# Side-chain choices in a minibinder against a KTSC domain-containing protein

Target, a KTSC domain-containing protein from the Terrabacteria group (possibly a single domain of it): MILNIKEDRTMQMIDVDSSMLSSVGYDSATQTLRTVFNSGKTYDYFKVSQEVYDELIASESKGRYMRDEIIDMYSYQQVKRKSKY

Starting minibinder, 92 residues: QIPYNLLNPEQKNERRLERLQHYLADAQGDLARFKRHRAEAAARIANPAGGDNLAEGQQDFATATRQIGKTKADIAELKAEIAEARAIVEAQ

Predicted complex (target, then binder):
């Protein structure tokens, strides 16, 4: 996993090996989880605790975790602007 | 819309099944799109006299191949989750 420290001023994103997600990021100051899906779409999820983010990262299936614990449980917004990789 | 955490357990199970079925339909549409993209890239690779950049075609083919594999894995997992969710709904 390679940290891209150069350009993502809004959130540091990490690449993940997942059937659903390409990358994820978390901003603890705003409690915002950002997910980039393999489809190319990006969503922000709000009021997500550090513990929930840590559980997502540690999960064996991030897609199942997202479907069971995140998507139906948190308010969200689709991000229309491209994140720096 | 009623917030998910206000649904009773049976309603949560039913809502989850419905949502998984939508995710499956979306993933199947994505798969078809990525297969189409790969076929287009393959055509460009096979016809270099047509003016296409071979390196771009090869990159597009590799990208689509990765997307197809991940989407197929997502579909397989979704189908297993739907089977689990359906059994729960049918049991209530």
């Amino acid at each position: 996993m390679i940290l891209n420290i150069k350009e993502d001023r809004t959130m540091q994103m990490i690449d993940v090996d997942s059937s659903m997600l390409s990358s994820v990021g978390y901003d603890s100051a705003t409690q915002t989880l950002r997910t980039v899906f393999n489809s190319g779409k990006t969503y922000d999820y709000f009021k997500v605790s550090q513990e929930v983010y840590d559980e997502l990262i540690a999960s064996e299936s991030k897609g199942r975790y997202m479907r069971d614990e995140i998507i139906d449980m948190y308010s969200y917004q689709q991000v229309k602007r491209k994140s720096k990789y | 819309q009623i917030p998910y955490n206000l649904l009773n357990p049976e309603q949560k199970n039913e809502r989850r099944l419905e949502r998984l079925q939508h995710y499956l339909a979306d993933a199947q549409g994505d798969l078809a799109r990525f297969k189409r993209h790969r076929a287009e890239a393959a055509a460009r690779i096979a016809n270099p006299a047509g003016g296409d950049n071979l390196a771009e075609g090869q990159q597009d083919f590799a990208t689509a191949t990765r997307q197809i594999g991940k989407t197929k894995a997502d579909i397989a997992e979704l189908k297993a989750e739907i089977a689990e969710a359906r059994a729960i709904v049918e049991a209530q």

The site combined a charged helical patch on the target (R64, R67, D68) with loop residues including D17 to M20, N38, S39 and I71 to M73. The binder faced it with two helices and a loop residue, Y4.

All structures and binding effects described here were computed, and none was measured. Each variant was built on the working design, meaning the best one so far, and compared with it. Target residues are labelled as such, and all others are the binder's.

## 1. D74E and E77R

On helix 2, D74 lay against target S19 and M20, E77 hydrogen-bonded to target S19 and S61, and both formed salt bridges with target R67. The double mutant ranked about the same and was not kept. E74 held the bridge and gained a hydrogen bond to target S19, perhaps compensating for R77, which made little contact.

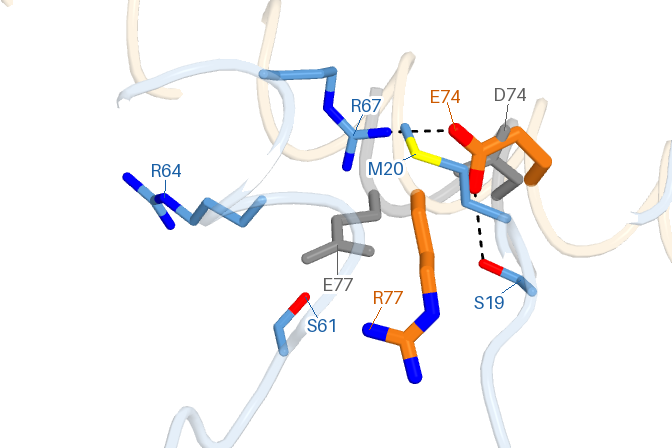
D74E and E77R near target S19, M20, S61, R64 and R67, with old side chains gray, new ones orange and target residues blue. Only one of the repeated predictions is pictured each time, with dashes for its possible hydrogen bonds; the discussion ignores those that don't recur across predictions.

## 2. E77I and E81L

These mutations replaced helix 2 glutamates that paired with target R67; E81 also leaned on target R64. Predicted binding was far weaker, and no reliable bound arrangement emerged. Hydrophobic groups may have left the arginine without enough charge compensation, though neither mutation was tested alone.

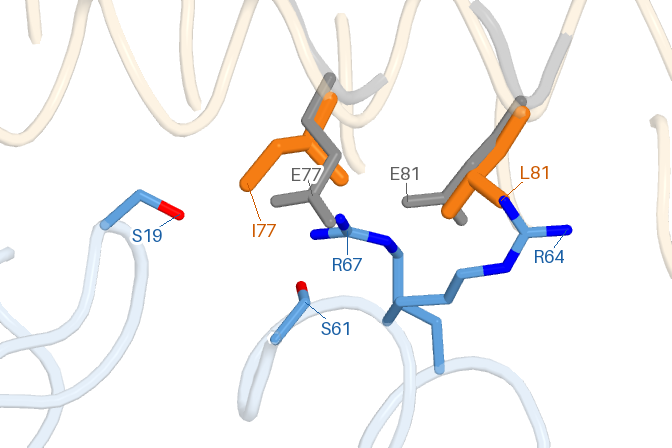
E77I and E81L laid onto the earlier design's pose, near target S19, S61, R64 and R67.

## 3. D74L

Leucine replaced the aspartate that sat against target S19 and M20 and bridged to target R67. This variant was a far better predicted binder and became the working design.

L74 rested on target S19 without the salt bridge, while R19 gained a hydrogen bond to the backbone of target R67. Burying a carboxylate means stripping away its water, so a similarly sized nonpolar group probably fitted at lower cost, especially with E77 and E81 still balancing the arginine.

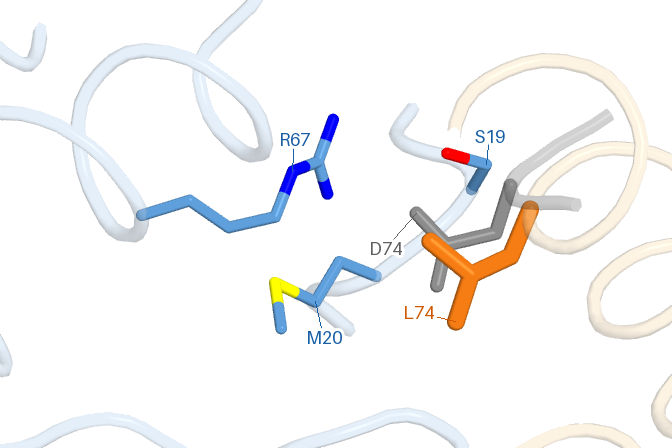
D74L beside target S19, M20 and R67.

## 4. R16Y

R16 on helix 1 formed a salt bridge with target D68, close to the like charge of target R64. With tyrosine there, the design ranked far worse and could not be placed on the target with confidence. The bridge apparently mattered more than any repulsion, or the ring did not fit.

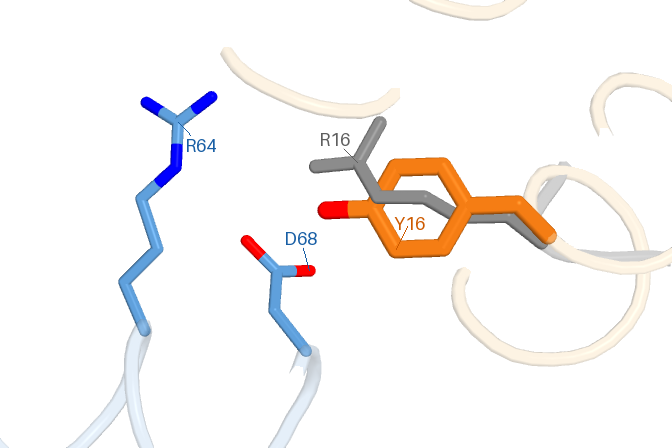
R16Y laid onto the earlier design's pose, near target R64 and D68.

## 5. E77Y

In the working design, E77 hydrogen-bonded to target S19 and paired with target R67. The tyrosine variant underperformed badly in silico, and its binding geometry was uncertain. Since arginine had been tolerated here alongside D74E, the trouble may have been a rigid ring in a polar spot as much as the missing negative charge.

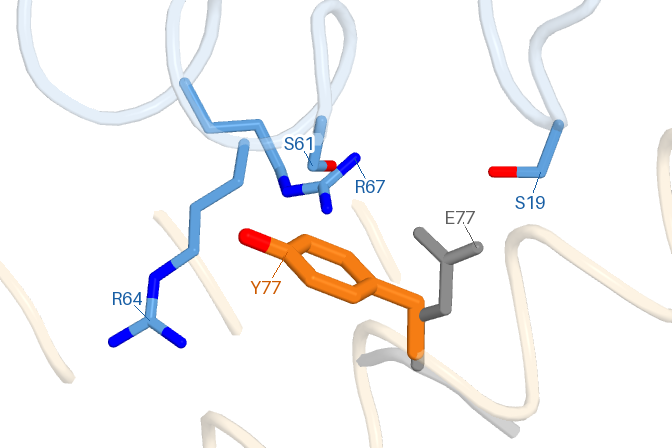
E77Y laid onto the earlier design's pose, near target S19, S61, R64 and R67.

## 6. K70S

This mutation shortened a helix 2 lysine that bridged to target D17 and touched target N38. Predicted binding was essentially unchanged, so K70 stayed. Serine still reached target N38, but the bridge disappeared, as did the one between R19 and target D72. Such ion pairs may add little when water competes for them.

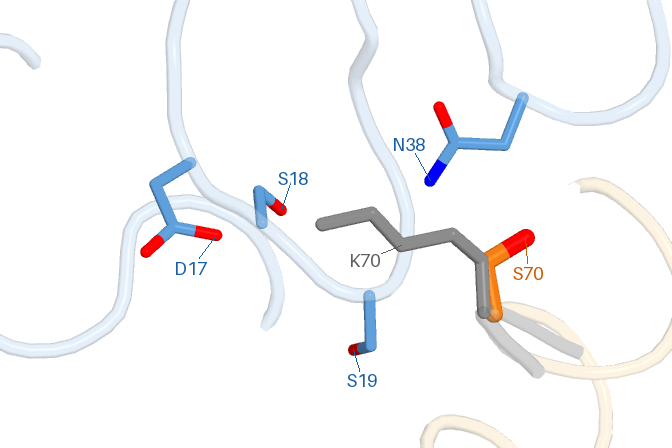
K70S near target D17, S18, S19 and N38.

## 7. A64L and Q67L

On helix 2, A64 had no persistent contact with the target, and Q67 only grazed target N38. The double leucine variant ranked better, and both mutations were carried forward.

Both leucines met target Y85, and L67 also settled against target N38. On helix 1, R33 gained packing and a backbone hydrogen bond at target Y85, and D30 reached target S39. The leucines plausibly formed a nonpolar seat for the target's terminal tyrosine, although their separate contributions are unknown.

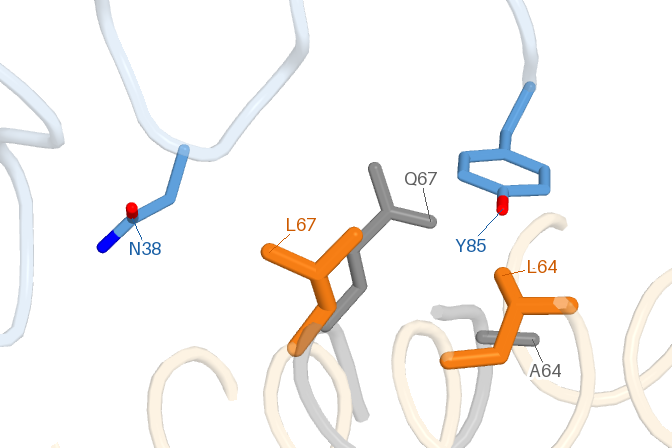
A64L and Q67L beside target N38 and Y85.

## 8. F34V

F34 on helix 1 now lay against target S39 and Y85. Swapping it for valine gave a poorer predicted binder. V34 made no lasting contact, R33 and D60 stopped packing against target Y85, and D30 left target S39. The large ring probably supported this whole cluster.

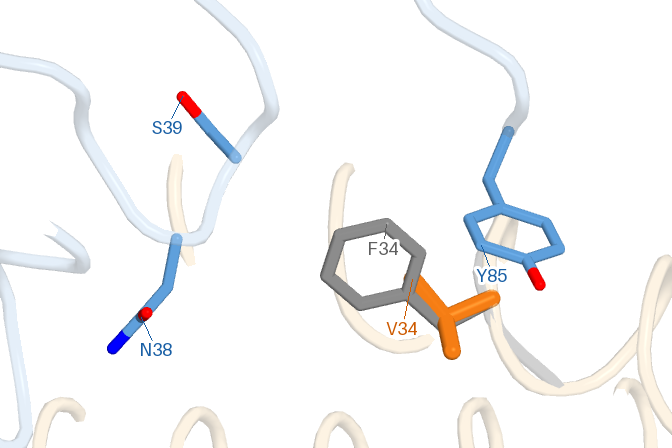
F34V near target N38, S39 and Y85.

## 9. D26E

D26 on helix 1 had no regular partner on the target. Lengthening it to glutamate left the ranking about level, and the mutation was not adopted. E26 found no partner either, as expected for a conservative change outside the contact surface.

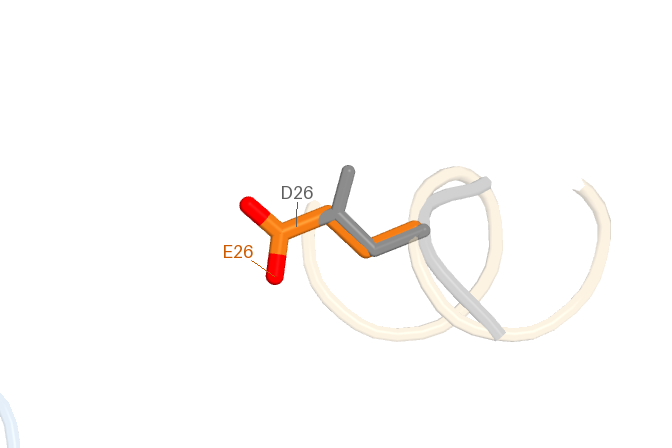
D26E, with no target residue close enough to be drawn.

## 10. E84D

Aspartate replaced E84, which formed a salt bridge from helix 2 to target R64. The variant performed much like the working design in silico and was set aside. The shorter acid lost the bridge, but E81 picked up target R64, which may have covered the loss.

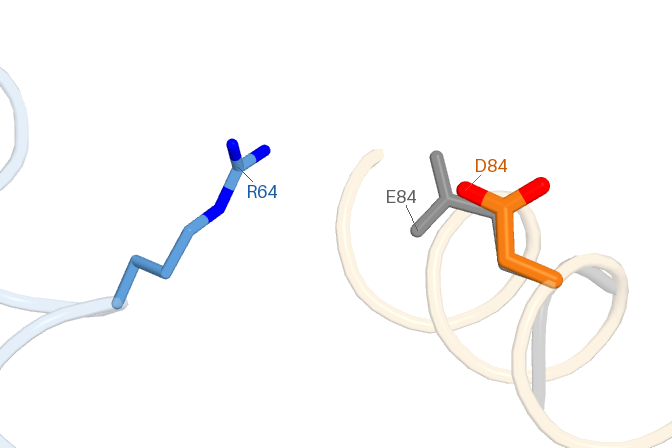
E84D near target R64.

## 11. R33I and F34Y

R33 hydrogen-bonded to the backbone at target S39 and Y85 and lay along that tyrosine, while F34 touched both residues. Mutating the pair made predicted binding much weaker. I33 lost contact, Y34 only brushed target N38 and S39, and the bridge from D60 to target K84 vanished. Isoleucine's side chain cannot donate hydrogen bonds, and the added hydroxyl may have fitted poorly; either could have been responsible.

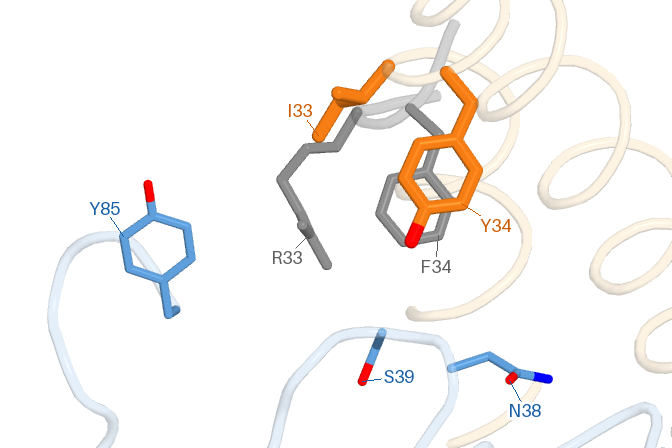
R33I and F34Y near target N38, S39 and Y85.

## 12. E84W

Here the glutamate paired with target R64 became a bulky tryptophan. The ranking hardly moved, and E84 was retained. W84 made no sustained contact, and E81 no longer packed against target R64, suggesting that this end of helix 2 contributed little.

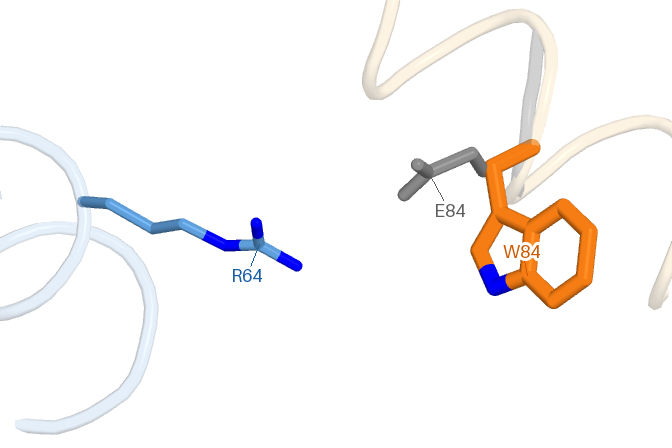
E84W near target R64.

## 13. L20P and E84S

L20 on helix 1 made only glancing contact with target R67, while E84 bridged to target R64. The variant ranked worse. Neither new residue engaged the target, and R16 lost its bridge to target D68. Because position 84 had tolerated other replacements, proline is the likelier cause: it lacks a backbone NH and can distort a helix.

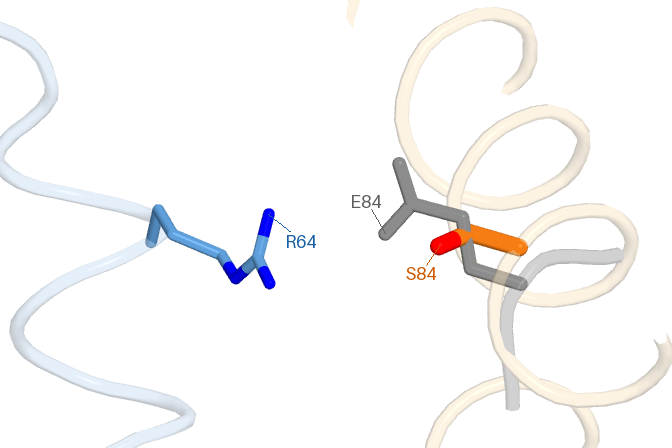
E84S near target R64.

## 14. R33S and L78D

R33 held the backbone of target S39 and Y85, and L78 on helix 2 rested against target R67. Together these mutations produced a far poorer predicted binder. S33 scarcely reached target Y85, and D60 and T63 lost their packing there. D78 did form a salt bridge with target R67, but E81 now sat near the like charge of target D68. Lost hydrogen bonds, lost packing and crowded acids could all have contributed.

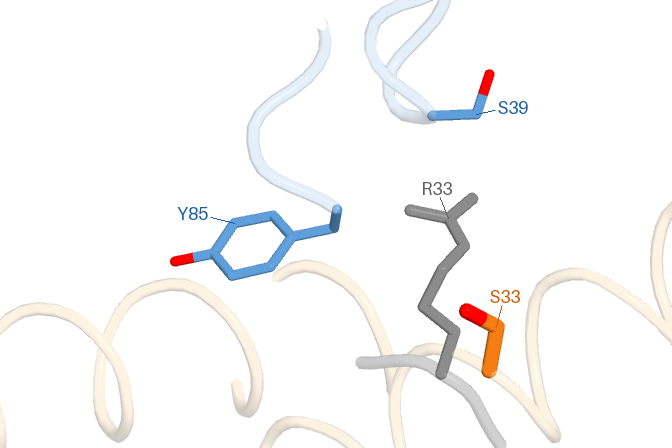
R33S near target S39 and Y85.

## 15. Y4D and R33L

The loop residue Y4 touched target M73, and R33 supplied hydrogen bonds to target S39 and Y85. This variant underperformed in silico. D4 and L33 kept only faint contact with target M73 and Y85, respectively, and R19 lost its hydrogen bond to target R67. Both ends of the interface seemed to loosen, so the cost cannot be assigned to one mutation.

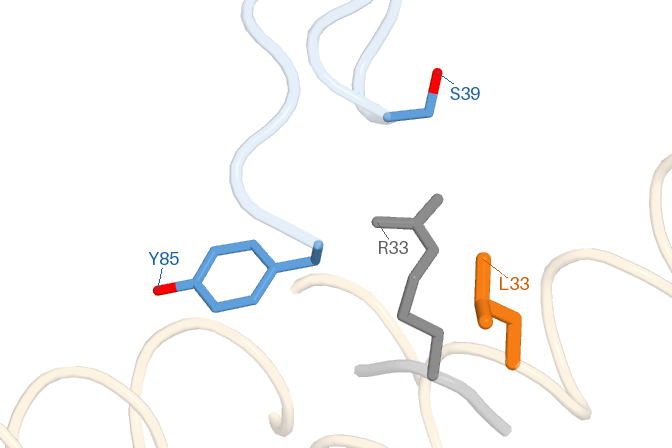
R33L near target S39 and Y85.

## 16. Y23D and H37W

On helix 1, Y23 covered target R67 and I71 and hydrogen-bonded to target D72, while H37 touched target Y85. The pair of mutations ranked far worse. D23 fell out of contact, whereas W37 still met target Y85, although R33 lost its hold on that residue. Removing the ring at 23 may have left a gap, and tryptophan may have displaced R33.

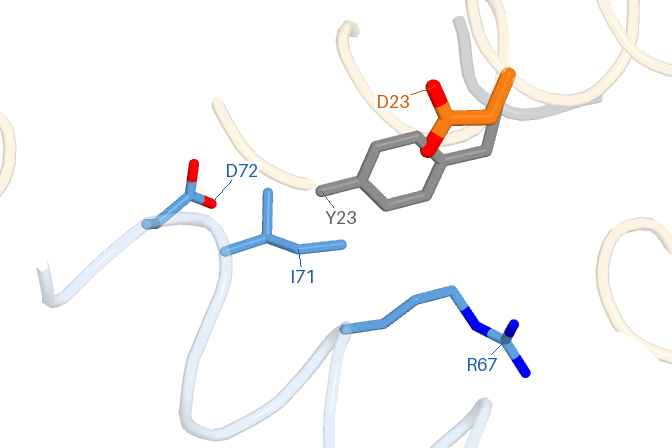
Y23D near target R67, I71 and D72.

## 17. Y23F

This mutation removed only the hydroxyl from Y23, which contacted target R67, I71 and D72. Predicted binding stayed about the same, and the working design kept tyrosine. F23 preserved the packing against target R67 and I71 without the hydrogen bond to target D72, while H37 gained one to the backbone of target Y85. The ring thus appeared to be the useful part.

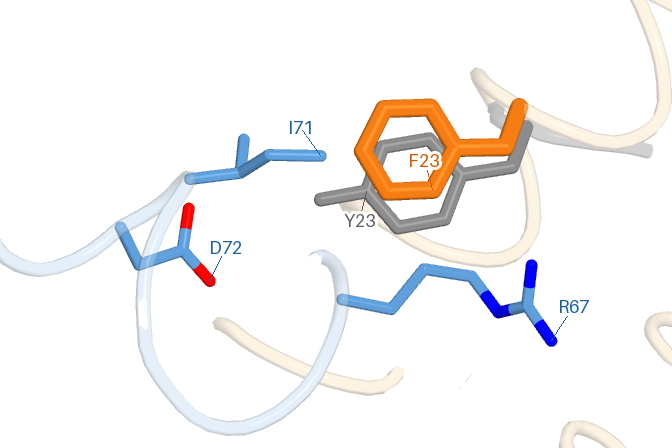
Y23F near target R67, I71 and D72.

## 18. L78R

Arginine replaced the leucine lying against target R67. The result was a much poorer predicted binder with no dependable docked structure. Placing a positive charge against the target's arginine probably caused repulsion as well as disturbing the packing.

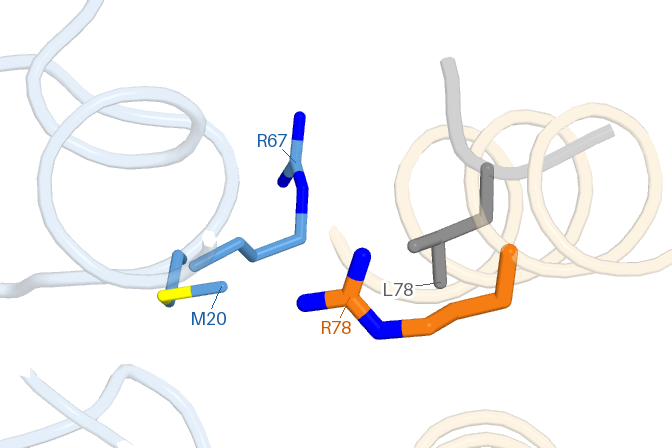
L78R laid onto the earlier design's pose, near target M20 and R67.

## 19. L64Q and L74G

L64 sat against target Y85, and L74 against target S19 and M20. With both replaced, predicted binding was far weaker. Q64 lost contact, G74 hardly reached target S19, and R19 and R33 lost hydrogen bonds to the backbone of target R67 and Y85, respectively. E77 regained one to target S61. Lost nonpolar packing and glycine's low helix propensity are plausible causes, but their effects were not separated.

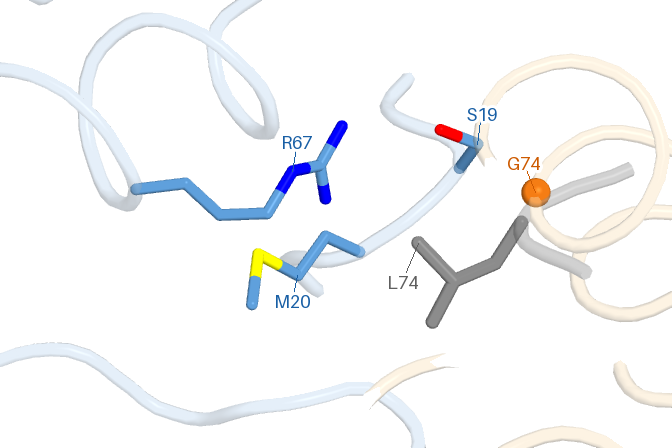
L74G near target S19, M20 and R67.

## The best design and what this target wants

The best design was variant 7, carrying A64L, Q67L and D74L. It ranked far better than the start, and its interface was predicted with confidence.

Final sequence: QIPYNLLNPEQKNERRLERLQHYLADAQGDLARFKRHRAEAAARIANPAGGDNLAEGQQDFATLTRLIGKTKALIAELKAEIAEARAIVEAQ

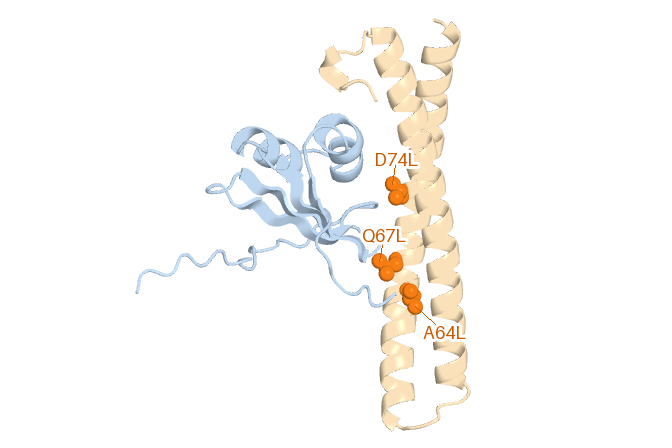
The whole final complex, with the target pale blue, the binder pale orange and side chains that differ from the start as orange spheres.

The predictions favored nonpolar packing against the target's loops, most clearly leucine at 74 beside target S19 and M20. Around target Y85, they favored the L64 and L67 pair and a phenylalanine at 34. R33 also looked valuable for its hydrogen bonds to the target backbone, though it was only ever changed alongside another residue.

At the charged patch, they favored a mix: an aromatic ring at 23 and leucine at 78 against target R67, glutamates at 77 and 81 beside it, and arginine at 16 opposite target D68. Single mutations supported the choices at 16, 77 and 78, while the case for 23 and 81 rested largely on double mutants. Positions 26, 70 and 84 tolerated the replacements tried.

The predictions argued against tyrosine at 16 or 77, charge at 78, a smaller side chain at 34, and probably proline or glycine within the contacting helices. Salt bridges alone were a poor guide to predicted binding: some were dispensable, and the largest gain came from trading one for a leucine.